# Mutating a minibinder against a DUF2750 domain-containing protein

The target is a DUF2750 domain-containing protein from Bacteroidota.

Target sequence: MSEFFDQFFFDKAPIYSIIIEDDGRVAYAYLLKNGDIVSDVWLYNQLEAPINSEWKKSDMPFLNPQKFLQDVSILPILDLNEVNIKWINSEFNKLLFADIYIREKFIARLKEGLKPGWSAIVKLDGPLAKIM

Starting binder sequence: MSRKGRRLTYRERIIFGPFVVRVKNALRGLLQEYGVPEDEIDRVLDSLAREAEEYPGDQPLIYRIGEEIIERYRRRAERRRQ

A model of the two together, with the target as the first chain:
Amino acid sequence: MSEFFDQFFFDKAPIYSIIIEDDGRVAYAYLLKNGDIVSDVWLYNQLEAPINSEWKKSDMPFLNPQKFLQDVSILPILDLNEVNIKWINSEFNKLLFADIYIREKFIARLKEGLKPGWSAIVKLDGPLAKIM
Amino acid sequence: MSRKGRRLTYRERIIFGPFVVRVKNALRGLLQEYGVPEDEIDRVLDSLAREAEEYPGDQPLIYRIGEEIIERYRRRAERRRQ
């Protein structure tokens, strides 16, 4: 249905960025350091959550299965202005966390080296996201 | 002609990186469903990550490795039920 792709750079240390990609079925975020993926997290399903995952090329990226999800509905991103990244850094601009808000609702947190990141809308740790 | 060690352009990296992540996530989820211990899953995924580093941009190769891994563990899980 609606698709979204954009890249958001951390202005103070542009080697860090986040790619958000929604392929019309499911949305994910990827934290990049110098062009390499260093963290990832599921954001939301557009399609109905499956009961189980299966290995099929047409099912990648996976929809997050029902058992992991809170009873929360997130409308798809329609415009880049709906996305805000809160970059949380230490001294000397070392990135600690990147927090993703969609329409002012906190959705997910990423941290270099943690795969997957955390989601505010899951109820069980899974391969696509951990409980915030 | 060898693709081993090829340096990717920026555009190629932002396409290939997420693809590798998608394959790894699929593998982890399915191997967990097959009852594979997490430390064994980590070793399998680390091995796939090394292949992706050695053959940057080679999506067909990474996908084939993923298929072979899934088939191996599917067969193992089936044998345990018998």

Every structure here is predicted, and every verdict on binding is computed from those structures rather than measured.

## Helix 1 and its neighbours on helix 3

The first candidate changes binder Gly29 to Trp, and by the model it is about as likely to bind as the starting design, which remains the baseline. Glycine at this helix 1 position only grazes target Pro127, while the indole lies against target Phe62, Pro65, Phe68 and Pro127. The contacts do not explain why all this added packing brings no gain.

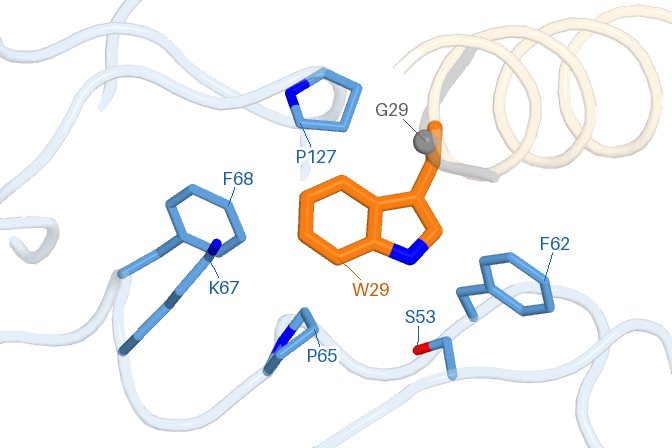
Binder Gly29 to Trp, with the old residue in gray, the new side chain in orange and target residues including Phe62, Pro65, Phe68 and Pro127 in blue. These views use one predicted model apiece and draw its polar contacts as dashes; the text goes by what most predictions agree on, which may be fewer bonds.

The next candidate combines Phe19 to Tyr and Asn25 to Val on helix 1 with Tyr63 to Ala and Glu67 to Asp on helix 3. Together they are expected to hurt greatly, and none is kept. In the baseline, Asn25 hydrogen-bonds to target Asp40 and touches Leu128, while binder Tyr63 rests on target Lys57 and Met60. The other two positions have no stable partner. Valine cannot make that hydrogen bond and alanine lacks the ring, but the model cannot place this binder reliably, and no single mutation can be blamed.

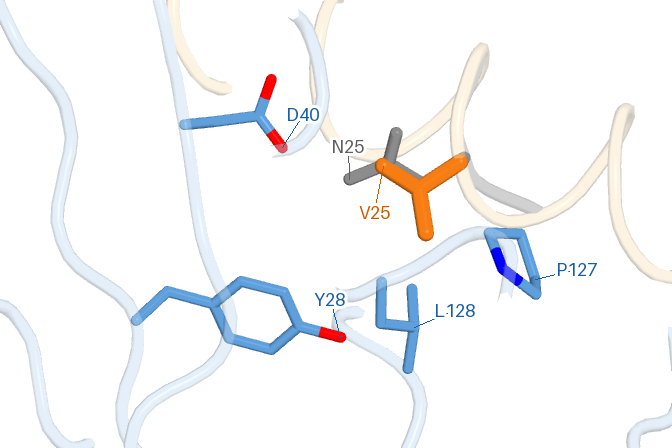
Binder Asn25 to Val, laid onto the baseline pose beside target Tyr28, Asp40, Pro127 and Leu128.

Changing Tyr10 to Ala makes the binder less likely to bind, by the model, so the tyrosine stays. From helix 1 it hydrogen-bonds to Gln7 on a target strand, whereas alanine makes no lasting contact. A methyl group is probably too short to engage this part of the target.

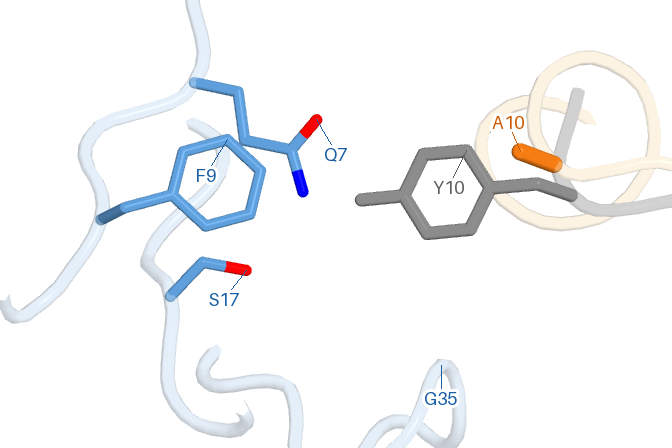
Binder Tyr10 to Ala, with target Gln7, Phe9, Ser17 and Gly35.

Glu33 to Val on helix 1, paired with Glu67 to Tyr on helix 3, is expected to hurt and is set aside. Binder Glu33 only brushes target Ser53, and binder Glu67 has no regular partner, so the old contacts offer little explanation. The candidate's own pose is too uncertain to interpret.

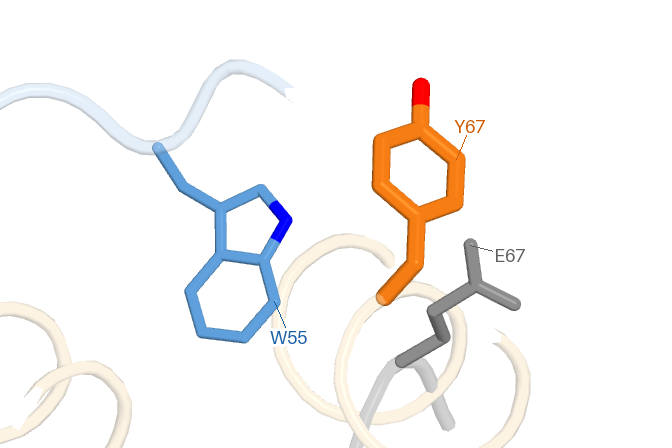
Binder Glu67 to Tyr, beside target Trp55.

## Helix 1 against the target's strands and loops

With Pro18 to Glu, the model finds the binder far less likely to bind, and the baseline stands. The proline sits against target Tyr30 and Ile37, an aromatic and an aliphatic side chain on the strands. No dependable pose emerges for glutamate, but a reasonable inference is that a carboxylate is costly to pull out of water onto this largely nonpolar patch. Nearby target Glu21 may also repel it.

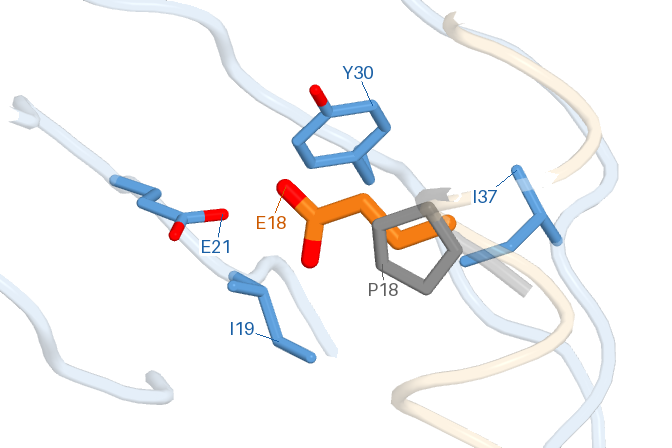
Binder Pro18 to Glu, laid onto the baseline pose among target Ile19, Glu21, Tyr30 and Ile37.

Another candidate joins Tyr10 to Phe with Asn25 to Met, a pairing that is expected to hurt badly and is dropped. Each mutation removes a polar group: the hydroxyl of Tyr10, whose partner is target Gln7, and the amide of Asn25, whose partner is target Asp40. Losing either hydrogen bond could matter, but the mutations come together and the new pose is unreliable.

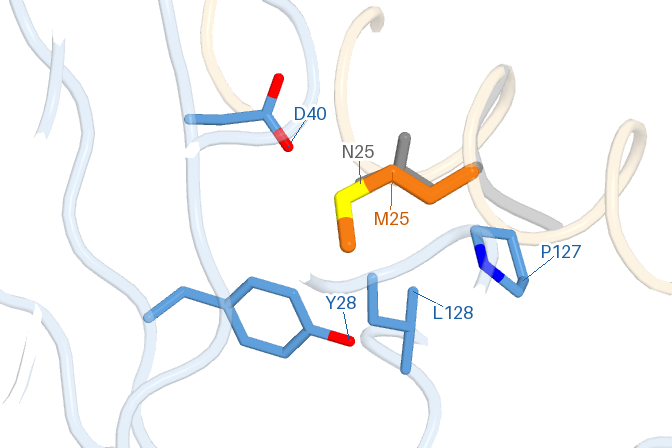
Binder Asn25 to Met, laid onto the baseline pose near target Tyr28, Asp40, Pro127 and Leu128.

Ala26 to Gln is expected to help, and this candidate becomes the baseline. Alanine already touches Trp55 and Phe62 in a loop region of the target. Glutamine keeps both contacts and reaches the backbone of target Glu54 with a hydrogen bond, while binder Tyr63 picks up target Lys56. The likely advantage is that glutamine's methylene groups suit the aromatic rings and its amide tip satisfies a polar group beyond them.

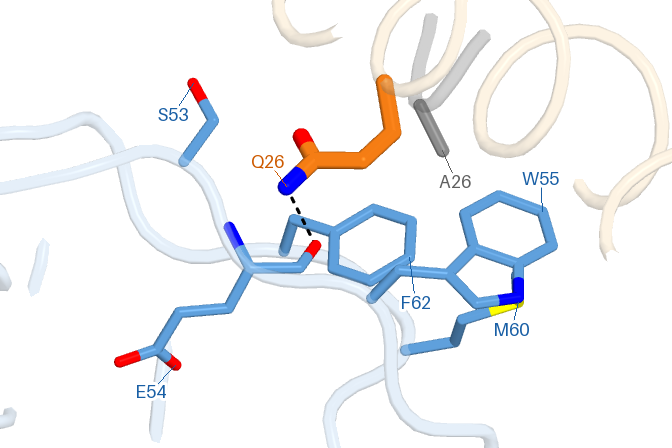
Binder Ala26 to Gln, with target Ser53, Glu54, Trp55, Met60 and Phe62.

On this baseline, Pro18 to Asp leaves the binder much less likely to bind, by the model, and is not adopted. As with glutamate, the prediction settles on no trustworthy pose. Acids of different lengths fare alike, which suggests that negative charge is a poor substitute for proline's nonpolar contact with target Tyr30 and Ile37.

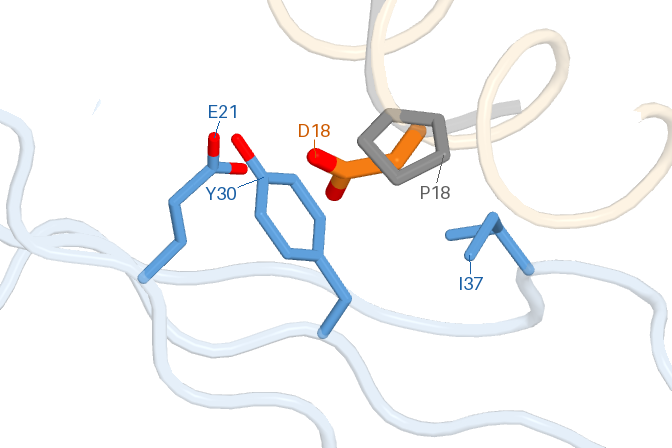
Binder Pro18 to Asp, laid onto the baseline pose next to target Glu21, Tyr30 and Ile37.

Pro18 to Met comes together with Asp39 to Ser. By the model this candidate is more likely to bind, and both mutations enter the baseline. Methionine retains target Tyr30 and Ile37 and extends to Ile19, as suits a flexible, nonpolar side chain. Nearby, binder Ile14 moves from target Ile19 to Gly35, and binder Tyr10 loses its hydrogen bond to target Gln7, so that bond appears dispensable here. Position 39, on helix 2, has no persistent target contact before or after. Methionine is therefore the more plausible cause, although it is not tested alone.

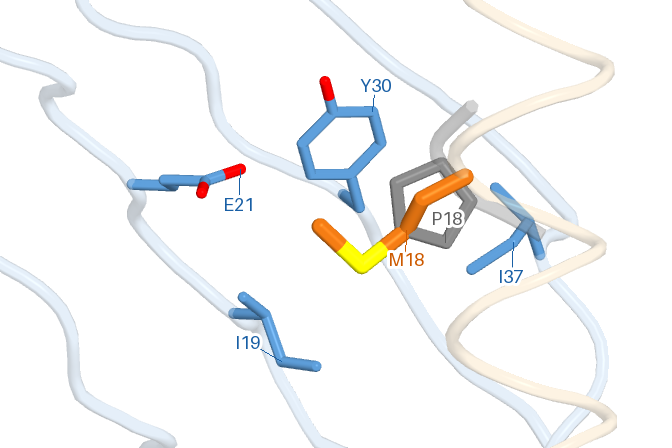
Binder Pro18 to Met, with target Ile19, Glu21, Tyr30 and Ile37.

## Around target Gly35 and Trp55

Mutating Arg13 to Phe is expected to hurt, and arginine is retained. On helix 1, it forms a salt bridge with target Asp36 and a hydrogen bond to the backbone of target Asn34. Phenylalanine can do neither and merely skims target Gly35 and Asp36. A bulky hydrophobic ring seems ill suited to this polar spot.

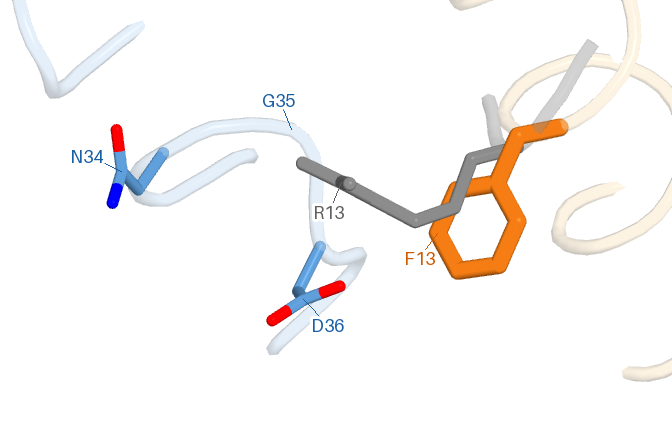
Binder Arg13 to Phe, with target Asn34, Gly35 and Asp36.

On helix 3, Ile70 to Val is expected to make little difference, so the baseline keeps isoleucine. Both residues lean on target Trp55, which suggests that the contact can spare a carbon. Elsewhere, binder Met18 gains contact with target Glu21, and binder Arg13 loses its hydrogen bond to target Asn34.

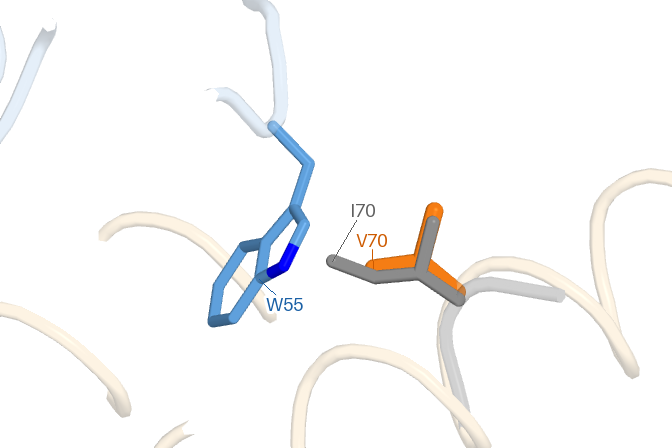
Binder Ile70 to Val, beside target Trp55.

The candidate carrying Gly17 to Val is less likely to bind, by the model, and goes no further. Glycine on helix 1 scarcely reaches target Ile37, while valine makes full contact. Binder Met18 also gains target Glu21, but binder Tyr10 loses its contact with target Gly35, and binder Arg13 its bond to the target Asn34 backbone. The branched side chain may nudge this end of the helix away from the target's loop.

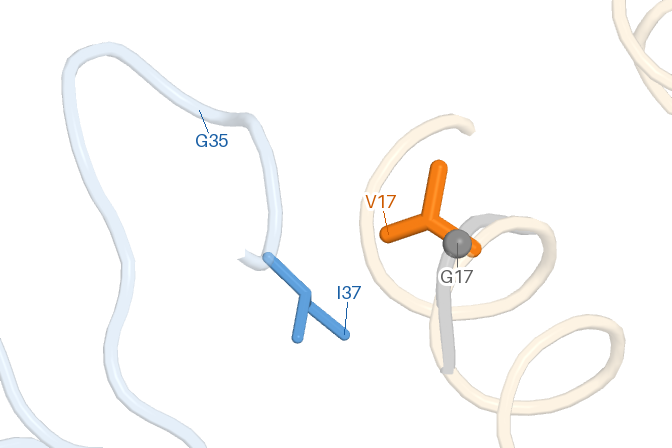
Binder Gly17 to Val, with target Gly35 and Ile37.

## Facing target Asp40

Asn25 to Tyr is expected to hurt severely and is not carried forward. Tyrosine preserves the hydrogen bond to target Asp40 and the contact with Leu128, and adds packing against target Asp40, Pro116 and Pro127. Farther along the helix, binder Met18 loses target Ile19, binder Glu33 loses target Ser53, and binder Ile14 shifts from target Gly35 back to Ile19. Fitting the rigid ring may displace the helix, though these contacts do not fully explain so large a drop.

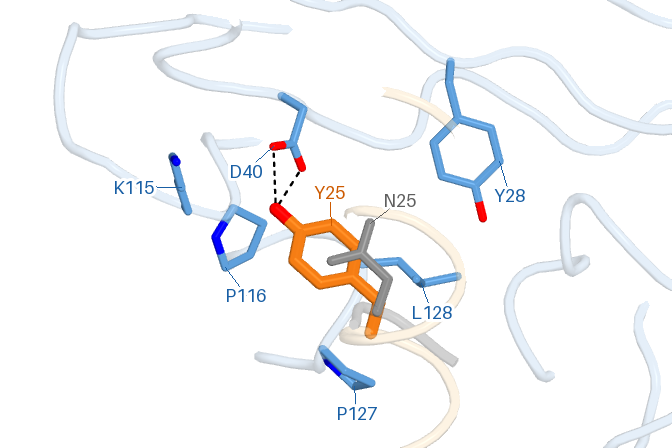
Binder Asn25 to Tyr, with target residues including Asp40, Pro116, Pro127 and Leu128.

Asn25 to Arg makes binding more likely, by the model, and gives a new baseline. The hydrogen bond to target Asp40 becomes a salt bridge, and the long side chain runs along target Lys115, Pro127 and Leu128. Arginine plausibly suits the site because it combines flexibility with a positive charge, which valine, methionine and tyrosine all lack.

Its neighbours adjust too. Binder Arg22 exchanges its salt bridge with target Glu21 for contact with target Tyr28 and Tyr30, and binder Met18 now meets that glutamate. Binder Arg13 gives up its bond to target Asn34, and binder Ile14 its contact with target Gly35.

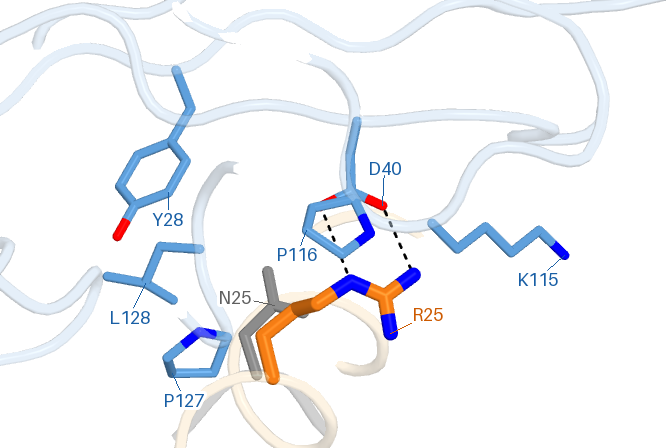
Binder Asn25 to Arg, with target residues including Asp40, Lys115, Pro127 and Leu128.

## Target Trp55 to Met60, and the early turns of helix 1

With Tyr63 to Leu, the binder is about as likely to bind as before, by the model, and the baseline is unchanged. Tyrosine at this stage touches target Trp55, Lys56, Lys57 and Met60, and hydrogen-bonds to Trp55 and the Lys57 backbone. Leucine keeps only the packing against Trp55. Binder Gln26 also loses target Trp55, while binder Leu30 gains target Glu54. The small effect suggests that nonpolar contact with the tryptophan supplies much of what position 63 contributes.

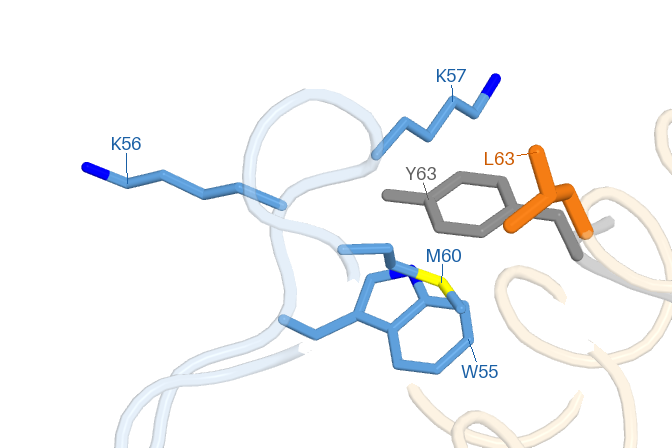
Binder Tyr63 to Leu, with target Trp55, Lys56, Lys57 and Met60.

Taken together, Arg13 to Asn and Phe19 to Tyr are expected neither to help nor to hurt, and they are not kept. Asparagine gives up the salt bridge to target Asp36 and only lightly touches it and Gly35, while either ring at binder position 19 rests on target Met60. Unless the two mutations offset each other, the salt bridge is not essential. The earlier cost of phenylalanine at 13 may then reflect its hydrophobic ring, or loss of the bond to target Asn34, which this baseline already lacks.

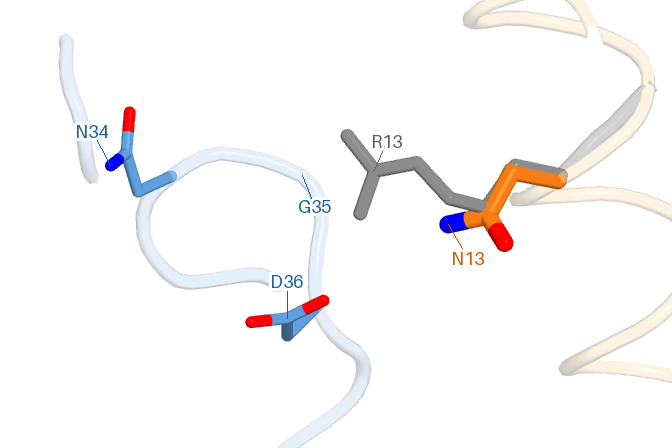
Binder Arg13 to Asn, with target Asn34, Gly35 and Asp36.

A further candidate combines Gly17 to Ser, Pro37 to Ser, Tyr63 to Phe and Glu67 to Ser. The set is expected to help, and all four join the baseline. Binder Ser17 settles against target Ile37 with less bulk than valine. Binder Phe63 loses tyrosine's hydrogen bonds but still covers target Trp55, Lys56, Lys57 and Met60, and binder Ser67 hydrogen-bonds to that tryptophan, which glutamate had come to rest against. Position 37, in a binder loop, has no consistent target partner either way. In addition, binder Ile14 regains target Gly35, and binder Arg22 forms a hydrogen bond to target Tyr28. Several of these changes could contribute, and the gain cannot be assigned to any one mutation.

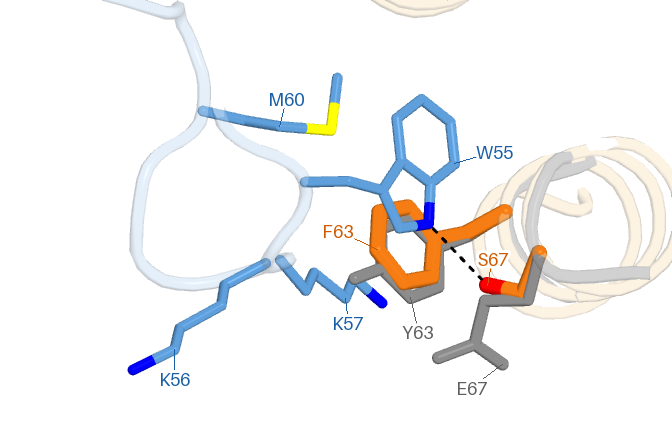
Binder Tyr63 to Phe and Glu67 to Ser, with target Trp55, Lys56, Lys57 and Met60.

## The interface as a whole

That candidate is the best overall and, by the model, far more likely to bind than the starting design, with a confidently predicted interface. It carries Ser17, Met18, Arg25, Gln26, Ser37, Ser39, Phe63 and Ser67.

Final binder sequence: MSRKGRRLTYRERIIFSMFVVRVKRQLRGLLQEYGVSESEIDRVLDSLAREAEEYPGDQPLIFRIGSEIIERYRRRAERRRQ

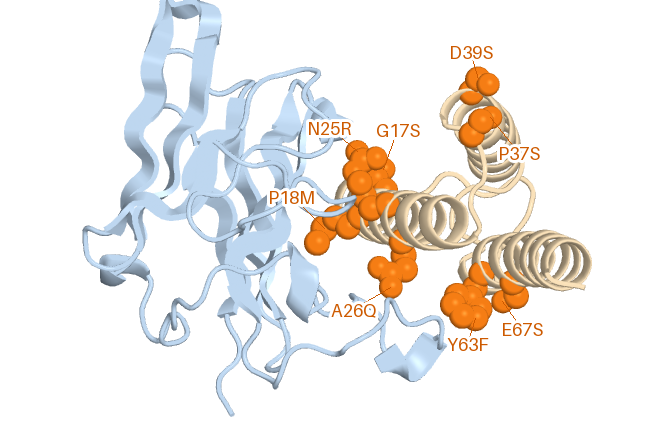
The whole final complex, with the target in pale blue, the binder in pale orange and side chains that differ from the start as orange spheres.

Against the target's strands, the predictions favor nonpolar side chains on helix 1, with Met18 and Val21 covering target Tyr30 and Ile37, and a small residue at 17. Beside them, they favor long, positively charged side chains at 25 and, though it is never varied, at 22, both paired with target Asp40. Position 10 does better with tyrosine than alanine, and position 13 appears to prefer a polar residue.

The other centre of the interface is target Trp55, surrounded by binder Val23, Leu27, Leu30, Phe63 and Ile70. Here the predictions favor hydrophobic cover, with some freedom of size at 63 and 70, edged by neutral hydrogen-bonding groups: Gln26 for the target Glu54 backbone and, less certainly, Ser67 for the tryptophan itself.

They disfavor acids at 18, valine at 17, phenylalanine at 13 and tyrosine at 25, and probably purely nonpolar residues at 25 as well. Extra contact alone does not reliably improve predicted binding, so a larger side chain is most promising where its chemistry matches the surface it reaches.